# Side-chain replacements in a nanobody against bacteriohemerythrin

A tyrosine on a helix of bacteriohemerythrin from Clostridium acetobutylicum marks the site examined here, a surface where aromatic rings lie among lysines and glutamates. The binder is a nanobody (VHH). All structures and outcomes are computed rather than measured, with effects on binding inferred by scoring predicted complexes.

Target sequence: MFVWKDEFELGIDKIDNEHRKLFEIANKGYELLKNEFYVDKYDKIMDIIVELKEYAEFHFSEEEDYLASIGYKKLFTHKLEHDSFIKKVESFNIKEIDYDQDKYIQEMLDFVVTWIKEHILEKDREYID

Starting nanobody: EVQLLESGGGEVQPGGSLRLSCAASGFSVMFYAMSWYRQAPGKQREWVSTITVDDSINYAESVKGRFTISRDNAKNTLYLQMSSLRAEDTAVYYCAKLGVKAVDGDESDVDYWGQGTLVTVKP

Backbone model:
């Protein structure tokens, strides 16, 4: 589960709000995983992953446009990292897993949240310096 | 608990092929870097190949073009397809689970090792 902290602020309101939205969507997945009473929780978690992917695509497009507008020299490398993340998320498939699905979901959500955190702190911060 | 169980080793003629499997439990292979290593008799263990979390793949020069690493996320299994085998490929092959950021053949990045499977390429 992710909790927003001041260290994630880049100082670009639009981008910061989009980052908050990404974590908000991911946290919906953690909340569903905790809910023992949901009949269709795996289907609902996959719906959240689709929502996350679509919003990430929107956000990455917005961020890449911003980086282009300021002439950021590492734009191509930055875009490759965005593309790699989207490809990884597209490969998630809870229903094809025939072992511990709850463990898989926990690891999937942890991967997504960790990727976003490290991308902001290590890569996005480079373009505001 | 993490376990890695290699299989598919055996005897093969020079120029032949084998497919090694590594069945993982206790974690999902798609969320970690995974590697193959090998150790020939009397030699140090050496890195063979890594597939990273982002699906980037690297090979040691000695196997490049002959070996293919892959994983099947549904079966939670890592594979090494070996072809054009040579006598110097004779070794015990180990599956390894690495940390999320591992990218090279440094054994210090290995979190867990399998038991190994023996590959013997006949003279």
């Amino acid at each position: 589960m992710f909790v927003w902290k001041d260290e994630f602020e880049l100082g670009i309101d639009k981008i910061d709000n989009e980052h908050r939205k990404l974590f908000e969507i991911a946290n919906k997945g953690y909340e569903l995983l905790k809910n023992e009473f949901y009949v269709d929780k795996y289907d609902k978690i996959m719906d959240i992953i689709v929502e996350l992917k679509e919003y990430a695509e929107f956000h990455f497009s917005e961020e890449e446009d911003y980086l282009a507008s300021i002439g950021y020299k590492k734009l191509f490398t930055h875009k490759l990292e965005h593309d790699s993340f989207i490809k990884k998320v597209e490969s998630f498939n809870i229903k094809e897993i025939d072992y511990d699905q709850d463990k898989y979901i926990q690891e999937m959500l942890d991967f997504v949240v960790t990727w976003i955190k490290e991308h902001i702190l290590e890569k996005d911060r480079e373009y505001i310096d | 608990e993490v376990q890695l169980l290699e299989s598919g080793g055996g005897e093969v003629q020079p120029g032949g092929s084998l497919r090694l499997s590594c069945a993982a439990s206790g974690f999902s292979v798609m969320f970690y870097a995974m590697s193959w290593y090998r150790q020939a008799p009397g030699k140090q263990r050496e890195w063979v190949s890594t597939i990273t979390v982002d699906d980037s793949i690297n090979y040691a020069e000695s196997v490049k073009g002959r070996f293919t690493i892959s994983r099947d996320n549904a079966k939670n299994t890592l594979y090494l397809q070996m072809s054009s085998l040579r006598a110097e490929d004779t070794a015990v092959y180990y599956c390894a689970k690495l940390g999320v950021k591992a990218v090279d053949g440094d054994e210090s990045d290995v979190d867990y090792w399998g038991q190994g499977t023996l590959v013997t390429v006949k003279p």

Numbering is sequential along each chain and follows no antibody scheme. In the starting model, the binder's CDR1 residues Met30 and Phe31 lie against that tyrosine, target Tyr104. CDR2 reaches target Lys88 and Phe111, and CDR3 reaches target Glu118 and Glu122.

## Trial 1: S28F

S28F, in CDR1, brings a large predicted gain. Binder Ser28 hydrogen-bonds to target Tyr99 and Glu107, whereas phenylalanine rests against target Ile97, Tyr99, Lys103 and Tyr104 and keeps the backbone bond to Glu107. Binder Tyr32 and Asn76 also lose hydrogen bonds, so covering this largely nonpolar patch appears to be worth more than the polar contacts given up. The replacement is carried forward.

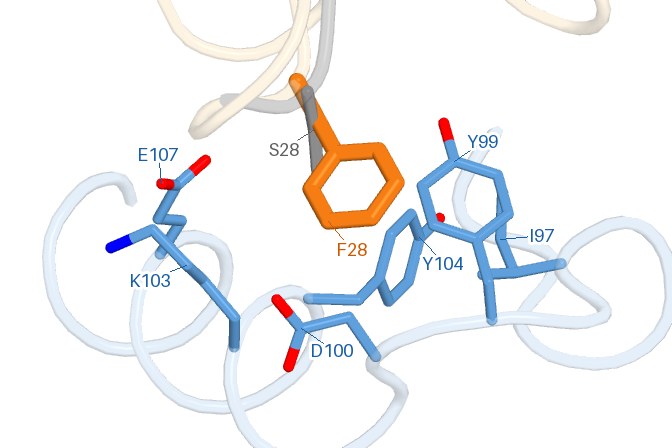
S28F beside target Ile97, Tyr99, Lys103 and Tyr104, with the old side chain gray, the new one orange and target residues blue. Each close-up shows one of several predicted models, with close polar atoms joined by dashes; the text counts only contacts that most of the models share.

## Trial 2: F28S/V103L

F28S/V103L has lower predicted affinity than the best design so far. Serine recovers its hydrogen bonds to target Tyr99 and Glu107 but gives up the packing with Ile97, Lys103 and Tyr104. Binder position 103, in CDR3, makes no lasting contact as valine or leucine, which leaves the missing ring as the likelier cause.

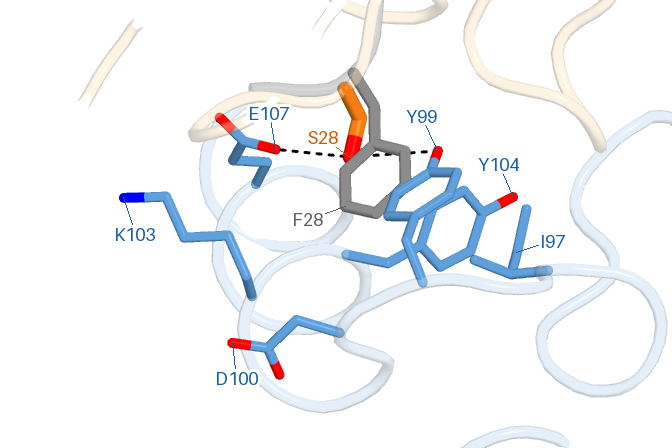
F28S beside target Ile97, Tyr99, Tyr104 and Glu107.

## Trial 3: F31Y/V100H/K101R

The calculation strongly disfavors F31Y/V100H/K101R. Beforehand, binder Phe31 sits among target Phe92, Tyr104, Glu107, Met108 and Phe111, while in CDR3 Val100 meets target Phe111 and Thr114 and Lys101 meets target Glu118. The variant cannot be placed reliably, so its contacts are unknown, and this trial alone cannot single out a replacement.

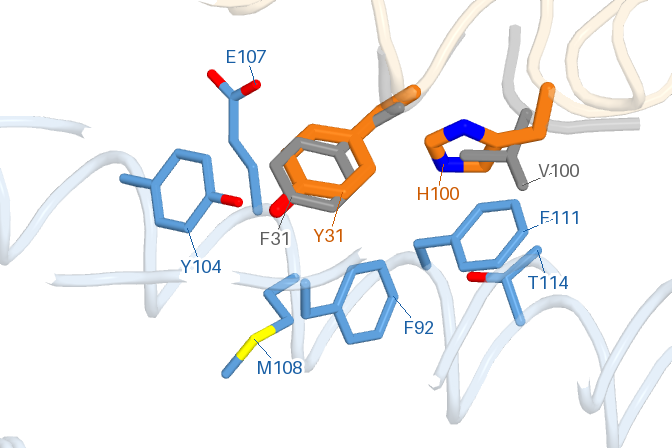
F31Y and V100H with target Phe92, Tyr104, Met108, Phe111 and Thr114.

## Trial 4: M30G

M30G gives a predicted loss. Glycine preserves the backbone hydrogen bond to target Lys88 but has no side chain to cover target Phe92 and Tyr104, and binder Phe31 loses touch with target Phe111. New polar contacts with target Ser84 and Glu81 apparently fail to offset the reduced packing and a possibly looser CDR1.

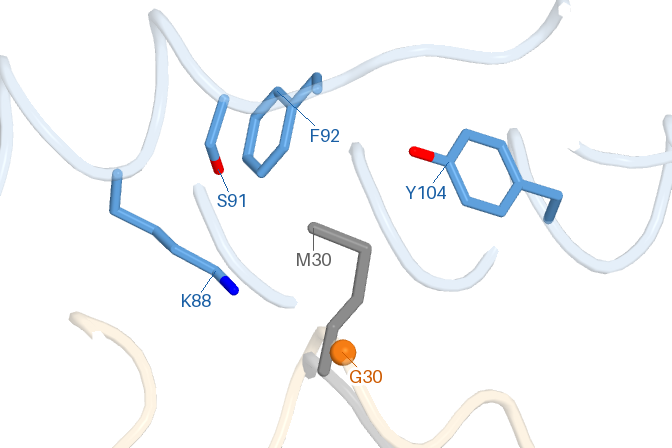
M30G beside target Lys88, Ser91, Phe92 and Tyr104.

## Trial 5: K101H

K101H leaves predicted affinity essentially unchanged. Histidine lies against target Glu118 as lysine does, suggesting that a full positive charge matters little at this CDR3 position. The binder keeps Lys101.

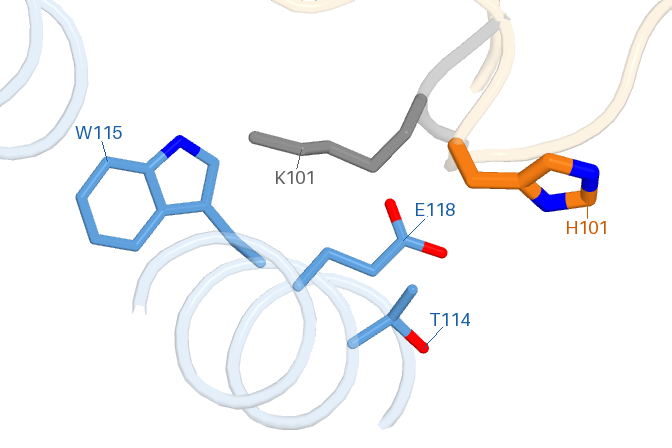
K101H with target Thr114, Trp115 and Glu118.

## Trial 6: F31Y

F31Y alone is far inferior by the score. Tyrosine has the same target neighbors as phenylalanine, namely Phe92, Tyr104, Glu107, Met108 and Phe111, so the contacts do not explain the drop. One plausible reason is that the hydroxyl enters a mostly hydrophobic pocket without a hydrogen-bond partner. This replacement could also suffice to account for trial 3.

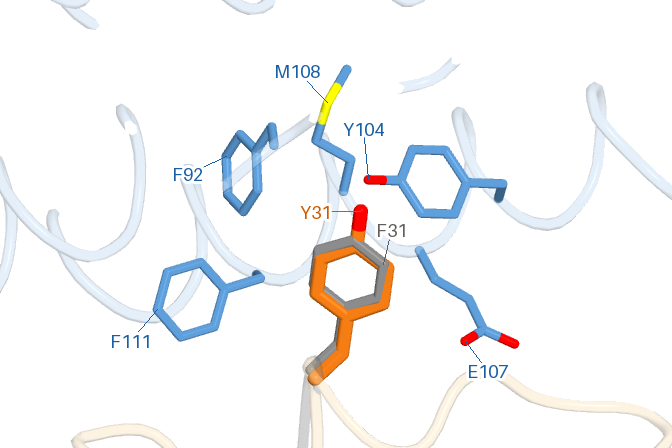
F31Y among target Phe92, Tyr104, Glu107, Met108 and Phe111.

## Trial 7: F28Y

F28Y performs about as well in silico as the best design so far. The ring still lies on target Ile97, Lys103 and Tyr104, and packing with Tyr99 gives way to hydrogen bonds to the target backbone at Tyr99 and Asp100. A hydroxyl seems tolerable here because this loop offers it partners. Binder Phe28 stays.

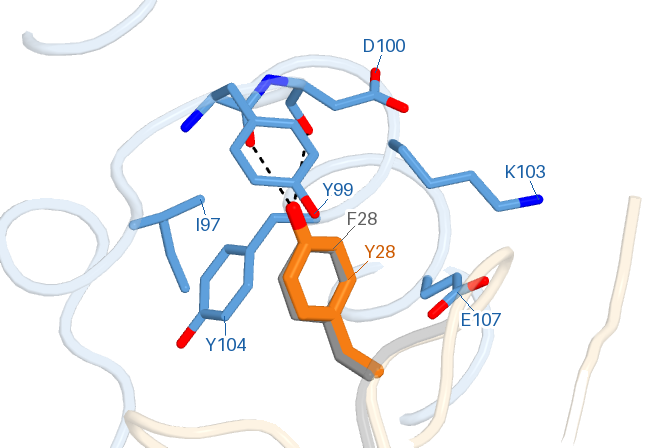
F28Y beside target Ile97, Tyr99, Asp100, Lys103 and Tyr104.

## Trial 8: M30Y

The calculation is indifferent to M30Y. Tyrosine keeps methionine's contact with target Phe92, trades Tyr104 for packing against Lys88, and hydrogen-bonds to target Ser91. Among other shifts, binder Phe28 parts from target Ile97. Gains and losses may cancel, and methionine remains.

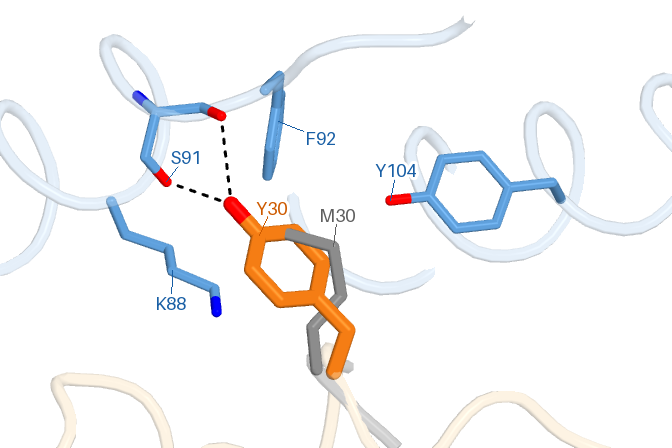
M30Y with target Lys88, Ser91, Phe92 and Tyr104.

## Trial 9: F28S/T52L

F28S/T52L underperforms in silico. Serine again exchanges the ring's broad contact for hydrogen bonds to target Tyr99 and Glu107, while binder position 52, in CDR2, has no persistent contact before or after. The parallel with trial 2 points to the loss of binder Phe28, which a new salt bridge from binder Asp55 to target Lys88 does not appear to repay.

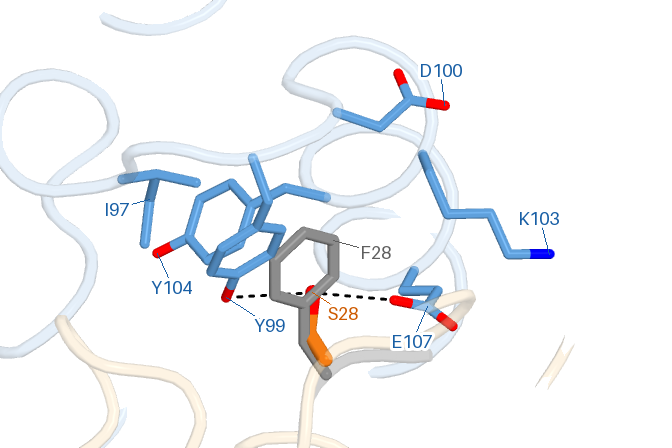
F28S with target Ile97, Tyr99, Lys103, Tyr104 and Glu107.

## Trial 10: F27R/F28N

Predicted affinity is far lower with F27R/F28N. In the best design so far, binder Phe27 only grazes target Lys103 and Glu107, while binder Phe28 covers the patch around target Tyr99. No dependable arrangement emerges for the variant. A small polar residue at position 28 probably costs packing, as serine does, although arginine may also disturb CDR1.

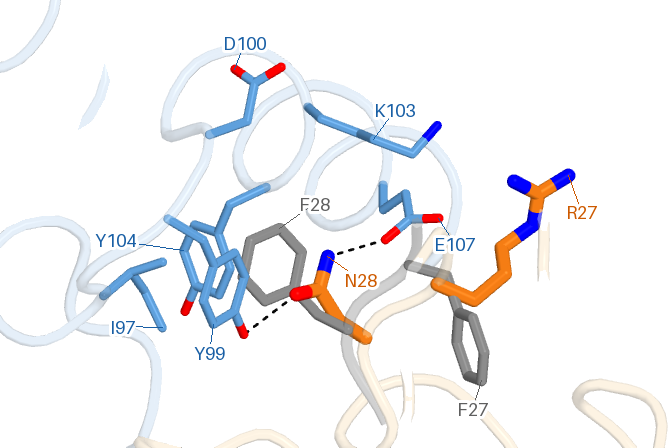
F27R and F28N near target Ile97, Tyr99, Lys103, Tyr104 and Glu107.

## Trial 11: F27K/M30Q

F27K/M30Q produces neither a clear predicted gain nor a loss. Binder position 27 remains marginal to the interface as lysine. Glutamine at position 30 loses target Phe92 but stays against Tyr104 and hydrogen-bonds to it and to target Ser91, perhaps an even exchange. Neither replacement is kept.

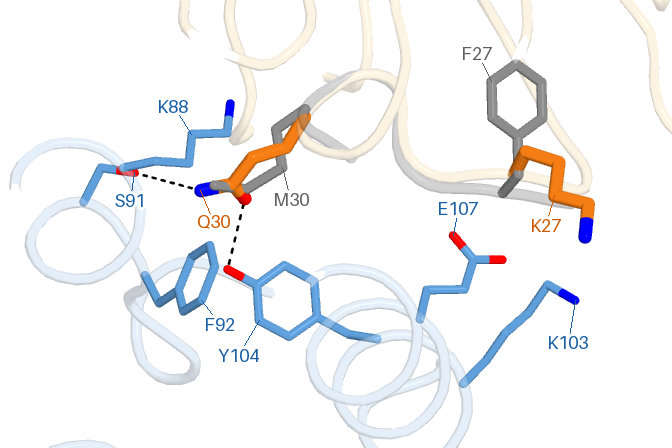
F27K and M30Q with target Ser91, Phe92, Lys103, Tyr104 and Glu107.

## Trial 12: D54T/K101F

D54T/K101F is superior by the score to the best design so far. In CDR2, threonine settles against target Ser84, which aspartate only brushes. In CDR3, phenylalanine keeps lysine's contact with target Glu118 and extends it to Thr114 and Trp115. Both replacements exchange a charge for added packing, which may explain the result, but neither is tested alone. Both are carried forward.

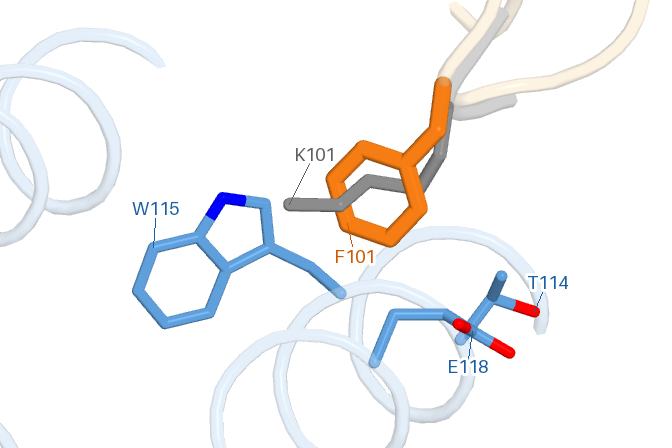
K101F beside target Thr114, Trp115 and Glu118.

## Trial 13: G26E/F28D/F31W

G26E/F28D/F31W incurs a large predicted loss. Before the change, the backbone of binder Gly26 bonds to target Lys103, and the rings at binder positions 28 and 31 both touch target Tyr104. Afterwards the model is too uncertain to assign contacts. Added acids near target Glu107, a missing ring at position 28 or an oversized one at 31 could each contribute.

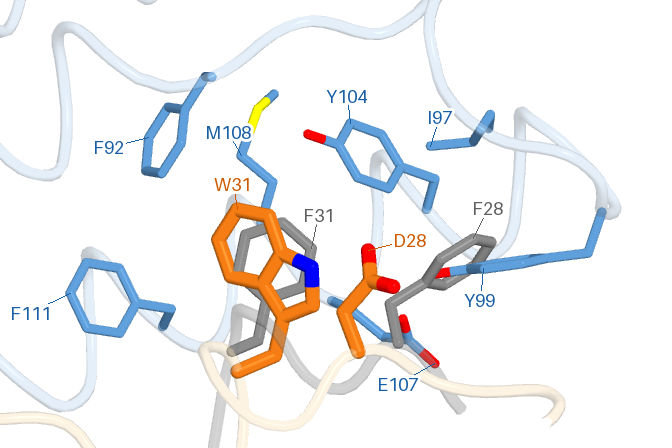
F28D and F31W with target Phe92, Tyr99, Tyr104, Glu107 and Phe111.

## Trial 14: M30Q

With M30Q alone, predicted affinity holds about level. Glutamine retains the backbone bond to target Lys88 and the contact with Tyr104, and a hydrogen bond to that tyrosine may compensate for leaving target Phe92. The binder keeps Met30.

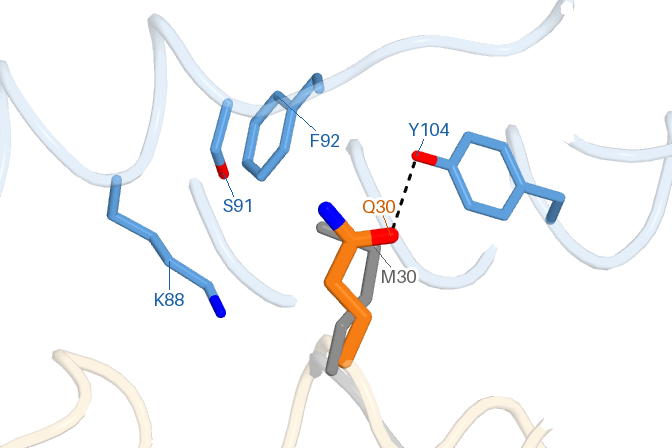
M30Q beside target Lys88, Ser91, Phe92 and Tyr104.

## Trial 15: A33G/V100A/D111E

The calculation favors A33G/V100A/D111E. Binder positions 33 and 111 make no stable target contact in either form, and alanine at binder position 100 merely skims target Thr114, where valine rests on both Thr114 and Phe111. Binder Asp55 gains a salt bridge to target Lys88, but that bridge also appears in trials 9 and 11 without an overall gain. The contacts therefore offer no clear explanation. The replacements are carried forward together.

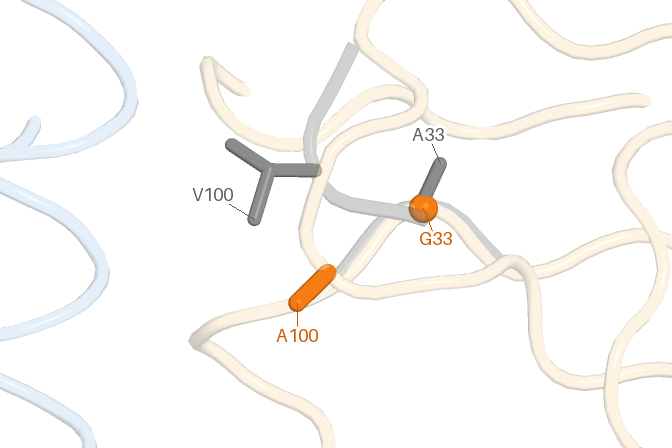
V100A and A33G, with the old binder laid onto the new pose and no target residue close enough to draw.

## The design with S28F/A33G/D54T/V100A/K101F/D111E

The best design overall combines the replacements of trials 1, 12 and 15. It far outperforms the starting nanobody in silico, and its interface is predicted with confidence.

Final nanobody: EVQLLESGGGEVQPGGSLRLSCAASGFFVMFYGMSWYRQAPGKQREWVSTITVTDSINYAESVKGRFTISRDNAKNTLYLQMSSLRAEDTAVYYCAKLGAFAVDGDESDVEYWGQGTLVTVKP

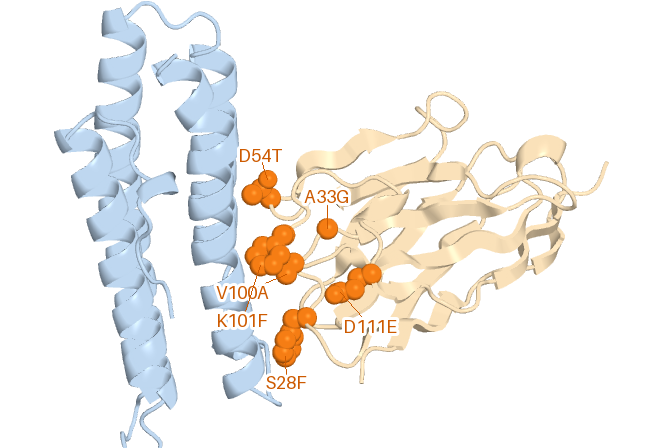
The whole final complex, with the target pale blue, the binder pale orange and the side chains that differ from the start as orange spheres.

## What the predictions favor against this target

CDR1 carries the modelled interface, chiefly through the rings beside target Tyr104. At binder position 28 the predictions favor phenylalanine or tyrosine against target Ile97, Lys103 and Tyr104. At position 31 they favor phenylalanine, in the pocket lined by target Phe92, Met108 and Phe111. Binder position 30 is more permissive, with methionine, glutamine and tyrosine serving about equally.

Beyond these positions, the predictions favor binder Thr54 and Phe101 as a pair, uncharged residues that in the final model rest on target Ser84 and Thr114, respectively. Binder Gly33, Ala100 and Glu111 are supported only as a group.

The changes to avoid, on the computed evidence, are a small polar residue at binder position 28, glycine at 30 and tyrosine at 31. Tryptophan at 31 is suspect but is never tested alone. Across these trials, extra hydrogen bonds at best match the nonpolar packing they replace.